# Designing a minibinder against a bacterial CBS domain-containing protein

The binder covers two adjoining surfaces of its target, a bacterial CBS domain-containing protein. One is a strand edge with its neighbouring loop, and the other is a helical face whose hydrophobic side chains are bordered by charged ones. The 86-residue binder meets them with a short N-terminal strand and its helices.

Target sequence: MKIKDVMSKKVLSVDPEMSVKEFIRLMEEHHITGAPVTDDKGKLLGVISVADVIKKSNYVNKELAHCEECYEVDPTTGLVEVHKYYTEELFEKQISCLMTKKPIFISPESEIEDAVKIFLETPIHRILIMEGEKVVGIVSTKDILKALQQTCKKGA

Starting binder: MERVNLSDLSEEQREALRELNEIKKRVKSPEIKFLIMMMMGSVILGEGLEEAKAFLKLIRYDEEYREFREVLQRVLEVIERFEERN

Here is the predicted structure of the unmutated complex.
Amino acid sequence: MKIKDVMSKKVLSVDPEMSVKEFIRLMEEHHITGAPVTDDKGKLLGVISVADVIKKSNYVNKELAHCEECYEVDPTTGLVEVHKYYTEELFEKQISCLMTKKPIFISPESEIEDAVKIFLETPIHRILIMEGEKVVGIVSTKDILKALQQTCKKGA
Amino acid sequence: MERVNLSDLSEEQREALRELNEIKKRVKSPEIKFLIMMMMGSVILGEGLEEAKAFLKLIRYDEEYREFREVLQRVLEVIERFEERN
């Protein structure tokens, strides 16, 4: 079974200047969690996922994530710290700042076992499918599982 | 970073923050703690709540964060109750 038989051929690409806010809205609209990032000529620049946004923004805000008193009351003044600045800073960032610049990709002529091996050996959950320099598809771990489920039904 | 006097917060805001903080204390993942802190900020300011909720819903759907689906659902439930009362 070849990757071209199980891959998603309608690949939604995003601009590197897109904000995190716009990216989240677009992903929610299309019910996906990642996309290739391409320039205005269609050249692949990287991939961006919801996980990239969390992990790379968490690095910037690491001290806040470990703060036991980030929501605490000053018993004298009753003041509470508000993290509005960090929320706005994240959503206003361009996705090019957070994307993975060296994405893993394979050919549409690859076997699904090649994709399975990549998913087992790496933490990624999506593989770009490339023909030359052109993105022709994307395959997720879920796509592979669906294809294998169909094979198991046939073999029973 | 903005500071807010606790006495200026509604009882609904204070209750939501208490619940979110209790969830945050039990979570070891820095990423999930960060997300909870974002929600706490949105509760205090009354801004960005829809964007933060959309982000949480997407993360619950992401396979990398599958083990946190129940925690994230509890966070969303706190926010939904807060919205109903405000």
């Amino acid at each position: 079974m070849k990757i071209k038989d199980v891959m998603s051929k309608k690949v939604l690409s995003v601009d590197p200047e897109m904000s995190v806010k716009e990216f989240i809205r677009l992903m929610e609209e299309h019910h996906i969690t990642g996309a290739p990032v391409t320039d205005d000529k269609g050249k692949l620049l990287g991939v961006i996922s919801v996980a990239d946004v969390i992990k790379k923004s968490n690095y910037v805000n690491k001290e806040l994530a470990h703060c036991e008193e980030c929501y605490e009351v000053d018993p004298t003044t009753g003041l509470v710290e508000v993290h509005k600045y960090y929320t706005e800073e994240l959503f206003e960032k361009q996705i090019s700042c957070l994307m993975t610049k060296k994405p893993i990709f394979i050919s549409p002529e690859s076997e699904i076992e090649d994709a399975v091996k990549i998913f087992l050996e790496t933490p990624i959950h999506r593989i770009l499918i490339m023909e030359g320099e052109k993105v022709v598809g994307i395959v997720s771990t879920k796509d592979i599982l669906k294809a294998l489920q169909q094979t198991c039904k046939k073999g029973a | 970073m903005e500071r807010v006097n606790l006495s200026d917060l509604s009882e609904e805001q204070r209750e939501a923050l208490r619940e979110l903080n209790e969830i945050k204390k039990r979570v070891k993942s820095p990423e999930i703690k960060f997300l909870i802190m974002m929600m706490m900020g949105s509760v205090i300011l009354g801004e960005g709540l829809e964007e933060a909720k959309a982000f949480l819903k997407l993360i619950r759907y992401d396979e990398e964060y599958r083990e946190f689906r129940e925690v994230l659902q509890r966070v969303l439930e706190v926010i939904e109750r807060f919205e109903e009362r405000n």

All structures and binding effects here are computed, not measured. Each trial is compared with the parent sequence, meaning the best design up to that point.

## The strand edge and the helical face

Trial 1 combines L6M and E63M, which are expected to leave the strength of the complex about unchanged. Binder Leu6 rests against target Val73, Gly78 and Val80, with a backbone hydrogen bond to Gly78, whereas Met6 holds no lasting contact. Binder position 63 touches target His125 either way. The contacts do not explain why losing Leu6 costs so little. Neither edit is kept.

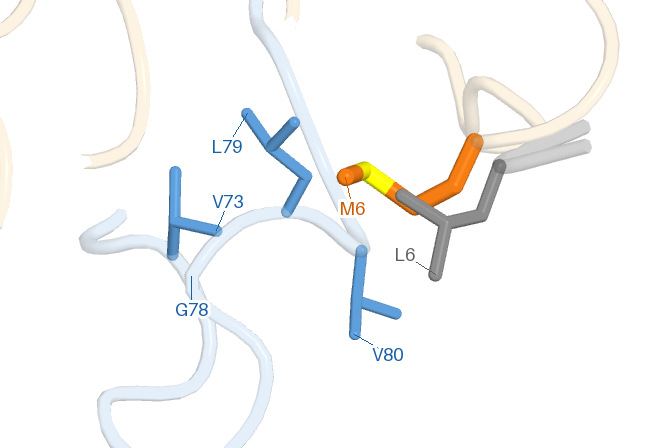
L6M beside target Val73, Gly78, Leu79 and Val80, with the old side chain gray, the new one orange and target residues blue. These views use one predicted model apiece and draw its polar contacts as dashes; the text counts only contacts that most of the models share.

For M1F with V4I in trial 2, predicted affinity is essentially flat. Binder Phe1 still lies against target Glu81 and His83, trading Tyr86 for Cys67. Binder Ile4, β-branched like valine, preserves the backbone hydrogen bond to target Val80 and the contact with Val82. The parent sequence stays.

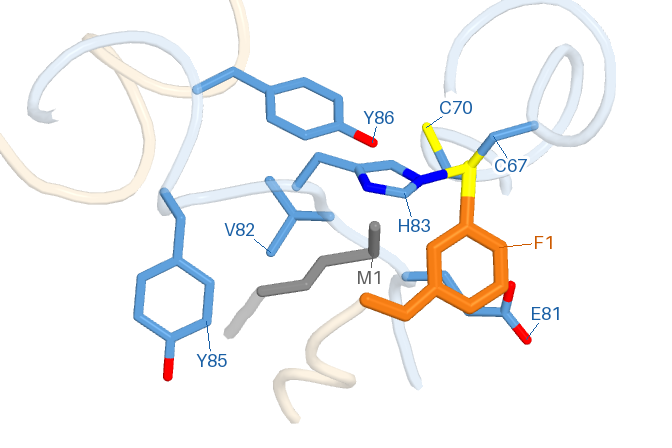
M1F with target residues including Cys67, Glu81, His83 and Tyr86.

Trial 3 builds L6F and F55N into the parent sequence and gives the weaker predicted binder. Binder Phe6 retains most of leucine's contacts. Binder Phe55, however, spans target Ile24, Val50, Val53 and Ile54, and the small, polar asparagine reaches only Ile24. Uncovering this hydrophobic patch is the likelier cause. Both edits are dropped.

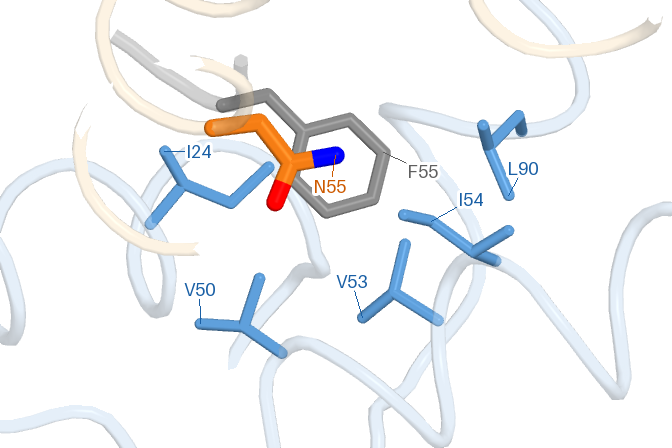
F55N with target Ile24, Val50, Val53, Ile54 and Leu90.

In the modelled complex, the L6K and Y65S variant of trial 4 binds less favorably than the parent sequence. Binder Lys6 only grazes the strand edge, and Ser65 loses tyrosine's contacts with target Ala51 and Ile54. Since trial 1 tolerates lost contacts at binder position 6, the missing ring or the added charge may matter more. Neither edit is retained.

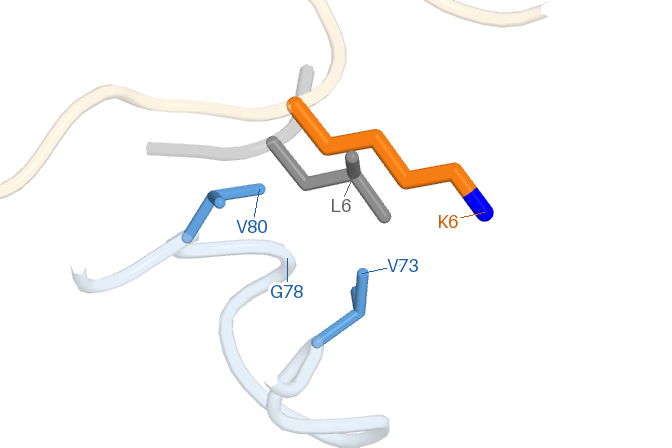
L6K with target Val73, Gly78 and Val80.

## The charged rim

Trial 5's P30D, E47A and E64L are expected to leave binding much as it is. The binder gives up salt bridges from Glu47 to target Lys84 and from Glu64 to target Lys55. In return, its Asp30 pairs with target Lys62, its Leu64 meets target His125, and Ala47 removes a like charge near target Glu88. These effects may cancel, and the parent sequence stands.

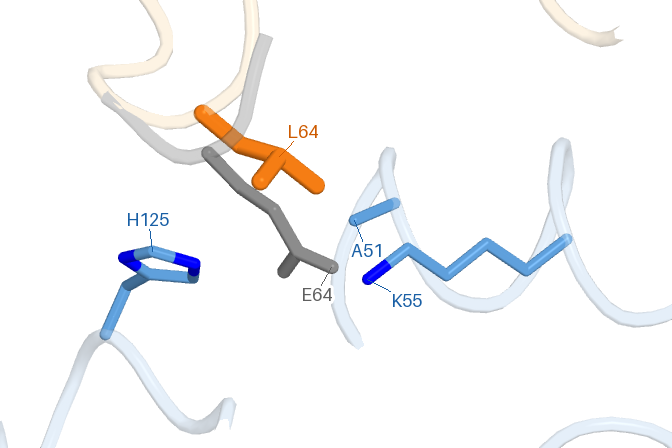
E64L with target Ala51, Lys55 and His125.

With L17V, E51W and A54K in trial 6, computed affinity holds roughly level. Binder Trp51 adds contacts with target Ile24 and Arg25 but forfeits glutamate's salt bridge to Lys21. Binder Lys54 forms a new one with target Glu28, perhaps compensating, while position 17 stays off the interface. None is carried forward.

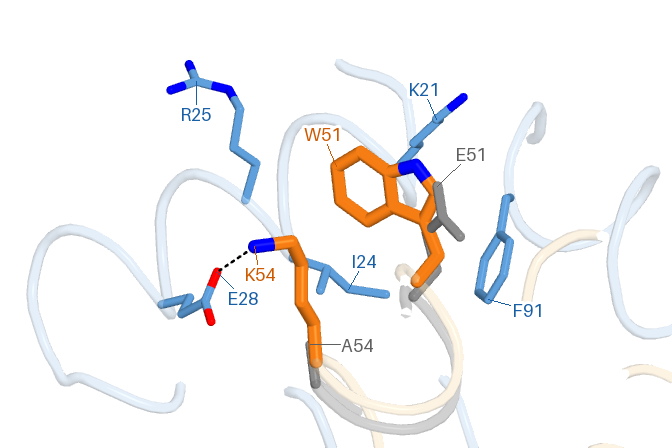
E51W and A54K with target Lys21, Ile24, Arg25, Glu28 and Phe91.

## The acidic loop and adjoining strands

Built with N21R and M37N, the trial 7 variant is predicted to be the stronger binder. Binder Asn21 only brushes target Tyr71, whereas the longer arginine hydrogen-bonds to it. Binder Asn37 keeps methionine's contact with target Cys70 and exchanges Leu64 and His83 for Tyr86. Salt bridges also appear from binder Lys24 to target Glu69 and from binder Glu2 to target Lys84. Better polar pairing plausibly helps, though neither edit is tested alone. Both enter the parent sequence.

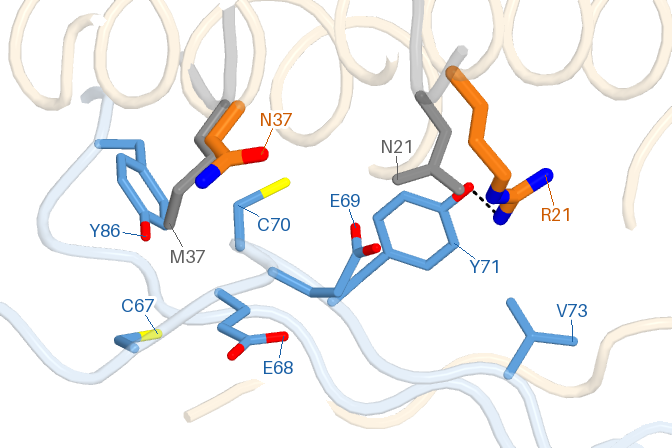
M37N and N21R with target residues including Glu69, Cys70, Tyr71 and Tyr86.

Modelled with E2K, K24E and K57F, the trial 8 variant binds less favorably. The charge reversals remove the salt bridges to target Lys84 and Glu69, although binder Lys2 keeps its backbone hydrogen bond to target Val82. Binder Phe57 loses lysine's faint contact with target Glu28. Mismatched charges probably account for the decline, and the edits are discarded.

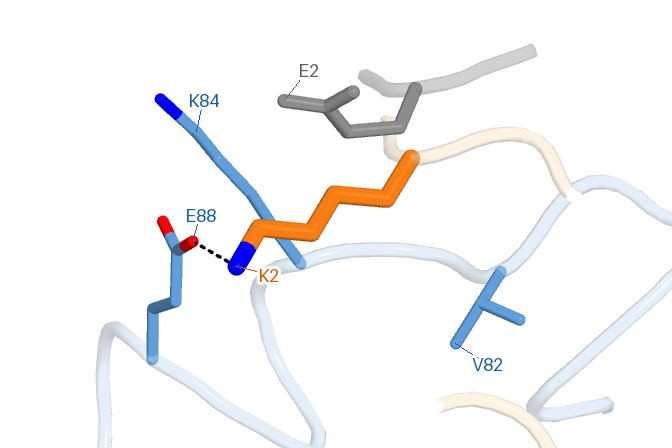
E2K with target Val82, Lys84 and Glu88.

## The helices around target Ile24 and Ile54

In trial 9, K57M and L58F are expected to weaken the complex greatly. Binder position 57 remains marginal. Binder Leu58 fits among target Ile24, Met27, Glu28 and Val50, and phenylalanine swaps Glu28 for Thr33. The rigid ring may suit this site poorly, but the contacts alone do not explain so large a loss. The parent sequence is retained.

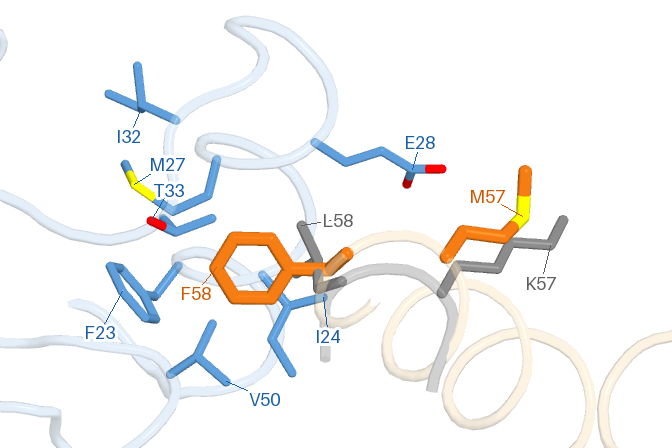
L58F and K57M with target residues including Ile24, Met27, Glu28, Thr33 and Val50.

For G41A, L45F and I59E in trial 10, predicted affinity is sharply down. Binder Ala41 makes only glancing contacts, and Phe45 meets target Val82 as leucine does. Binder Glu59 loses isoleucine's hold on target Val50 and Ile54, while binder Tyr65 loses target Ala51 and Ile54. A carboxylate facing this hydrophobic surface is the leading suspect. The variant is set aside.

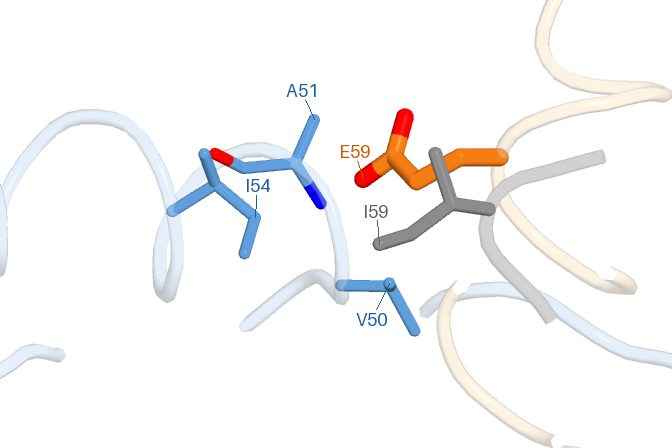
I59E with target Val50, Ala51 and Ile54.

Trial 11 introduces E31A, L45I and E64Y, yielding a weaker predicted binder. Binder Ala31 scarcely reaches target Ile54, which glutamate lies against, while binder Ile45 still meets target Val82. Binder Tyr64 touches target Ala51 and Lys55 but cannot keep the salt bridge to the latter. Either loss could contribute, and the edits are dropped.

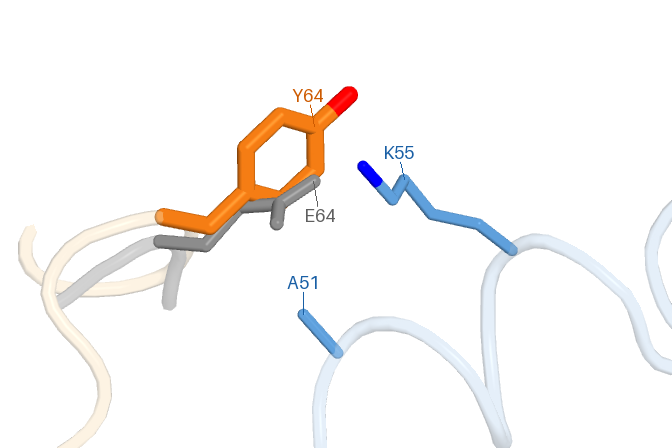
E64Y with target Ala51 and Lys55.

In the computed complex for trial 12, the E31D and A54I variant binds more favorably. Binder Asp31 stays against target Ile54 and adds a salt bridge to Lys55 and a hydrogen bond to Asn58. The binder's own Ile54 settles against target Ile24 and Glu28, which alanine hardly reaches. Both polar pairing and fuller packing may help, and both edits join the parent sequence.

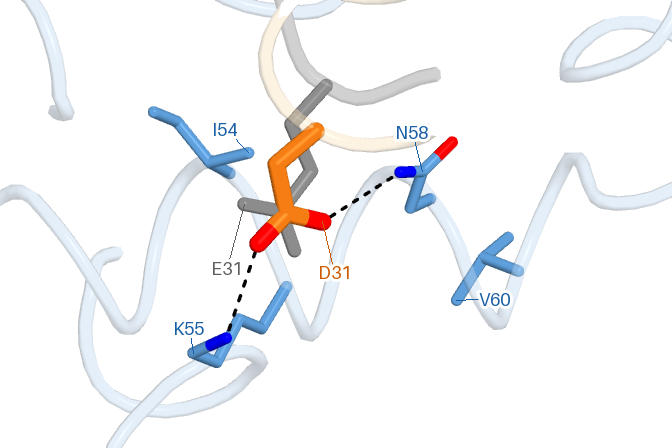
E31D with target Ile54, Lys55, Asn58 and Val60.

## The surface around target Cys70, Tyr86 and Phe91

N37S and E47H, in trial 13, are expected to make little difference to binding. Binder Ser37 keeps target Tyr86 but loses Cys70, and His47 removes the like charge beside target Glu88, possibly an even trade. Binder Asp31 also loses its salt bridge. Neither edit is adopted.

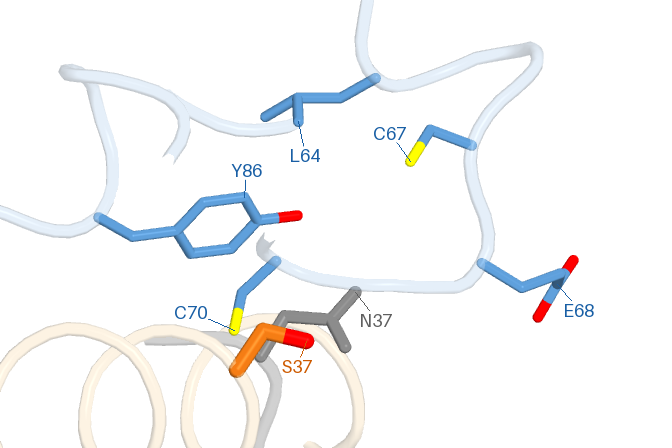
N37S with target Leu64, Cys67, Glu68, Cys70 and Tyr86.

Trial 14 makes E12S, M40I and G41A, and predicted affinity is up. Binder Ile40 sits against target Cys70 and Tyr71, which methionine only skims. Binder Ala41 adds light contacts with target His83 and Tyr86, and position 12 has no steady partner before or after. Closer packing is a reasonable inference, though no edit is isolated. All three are carried forward. The presence of G41A here suggests that it is not, by itself, the cause of trial 10's loss.

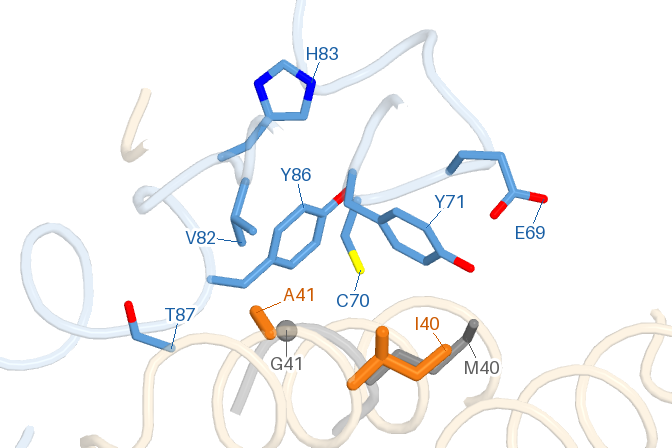
G41A and M40I with target residues including Cys70, Tyr71, Val82, His83 and Tyr86.

Made from that parent sequence, the R3K and M38Y variant of trial 15 is the weaker binder in prediction. Binder Lys3 preserves arginine's salt bridge to target Glu81. Binder Tyr38 keeps target Phe91 and adds Tyr86, Leu90 and a hydrogen bond to the Thr87 backbone. Meanwhile, binder Phe34, Glu51 and Phe55 lose target Ile54, Ile24 and Val20, respectively, so the bulky ring may disturb the surrounding fit. Neither edit is kept.

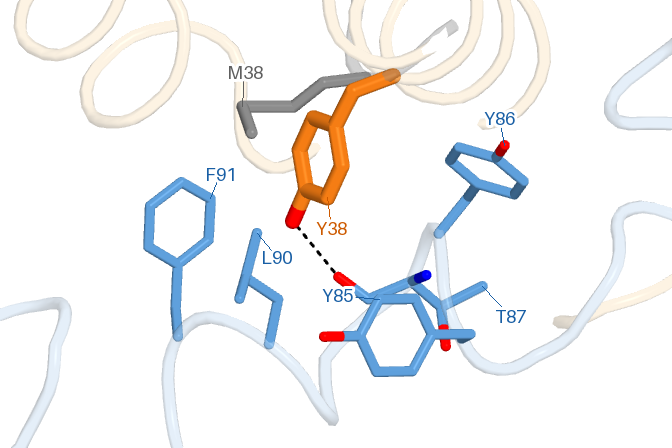
M38Y with target Tyr85, Tyr86, Thr87, Leu90 and Phe91.

When K33N, F55G and L58M are modelled in trial 16, the variant binds far less favorably. Glycine removes the binder ring that covers target Val20, Ile24, Val50, Val53, Ile54 and Phe91, and it may also loosen the helix. Binder Met58 loses target Ile24, and Asn33 loses a faint contact with target Glu68. As in trial 3, lost hydrophobic packing is the probable cause. The parent sequence stays.

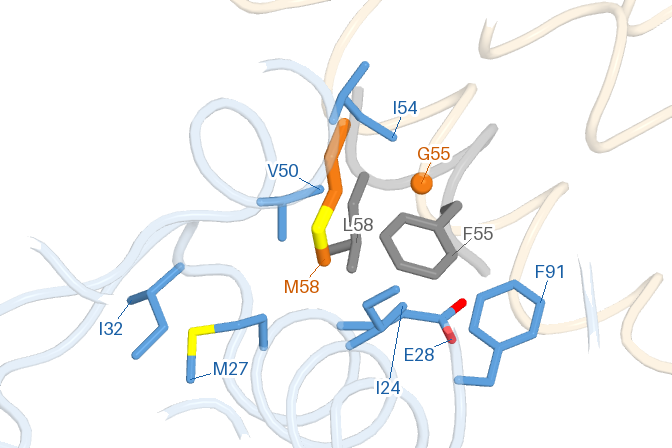
L58M and F55G with target residues including Ile24, Met27, Val50, Ile54 and Phe91.

## The whole interface

The best design comes from trial 14 and carries E12S, N21R, E31D, M37N, M40I, G41A and A54I. It is predicted to bind far better than the starting binder.

Final binder: MERVNLSDLSESQREALRELREIKKRVKSPDIKFLINMMIASVILGEGLEEAKIFLKLIRYDEEYREFREVLQRVLEVIERFEERN

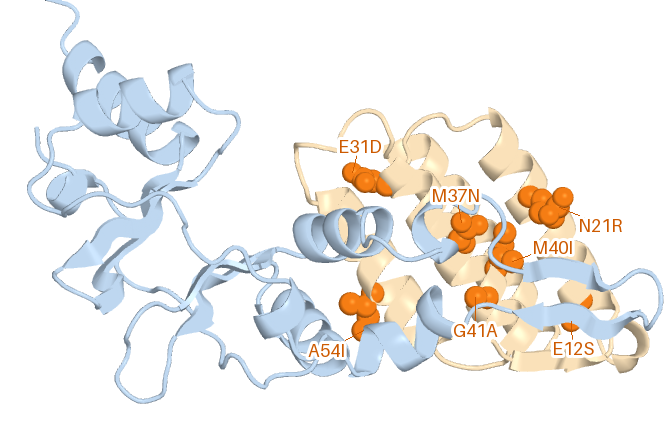
The final complex, with the target pale blue, the binder pale orange and side chains that differ from the start as orange spheres.

Because the edits come in groups, preferences at single positions remain inferences. On the helical face, the predictions favor a hydrophobic cluster of binder Phe55, Leu58 and Ile59, flanked by binder Phe34, Met38, Ile54 and Tyr65. Near target Cys70 and Tyr71, they favor a compact polar side chain at binder position 37 and a branched hydrophobic one at 40. The binder's N-terminal strand pairs through its backbone and tolerates some hydrophobic exchanges.

Around the rim, the predictions favor complementary charges: basic binder residues at 21 and 24 facing target Glu69, and acidic ones at 2 and 31 near target Lys84 and Lys55. They argue against reversing the charges at binder positions 2 and 24, shrinking Phe55 or Tyr65, placing a charge at 59, or putting aromatic rings at 38 and 58.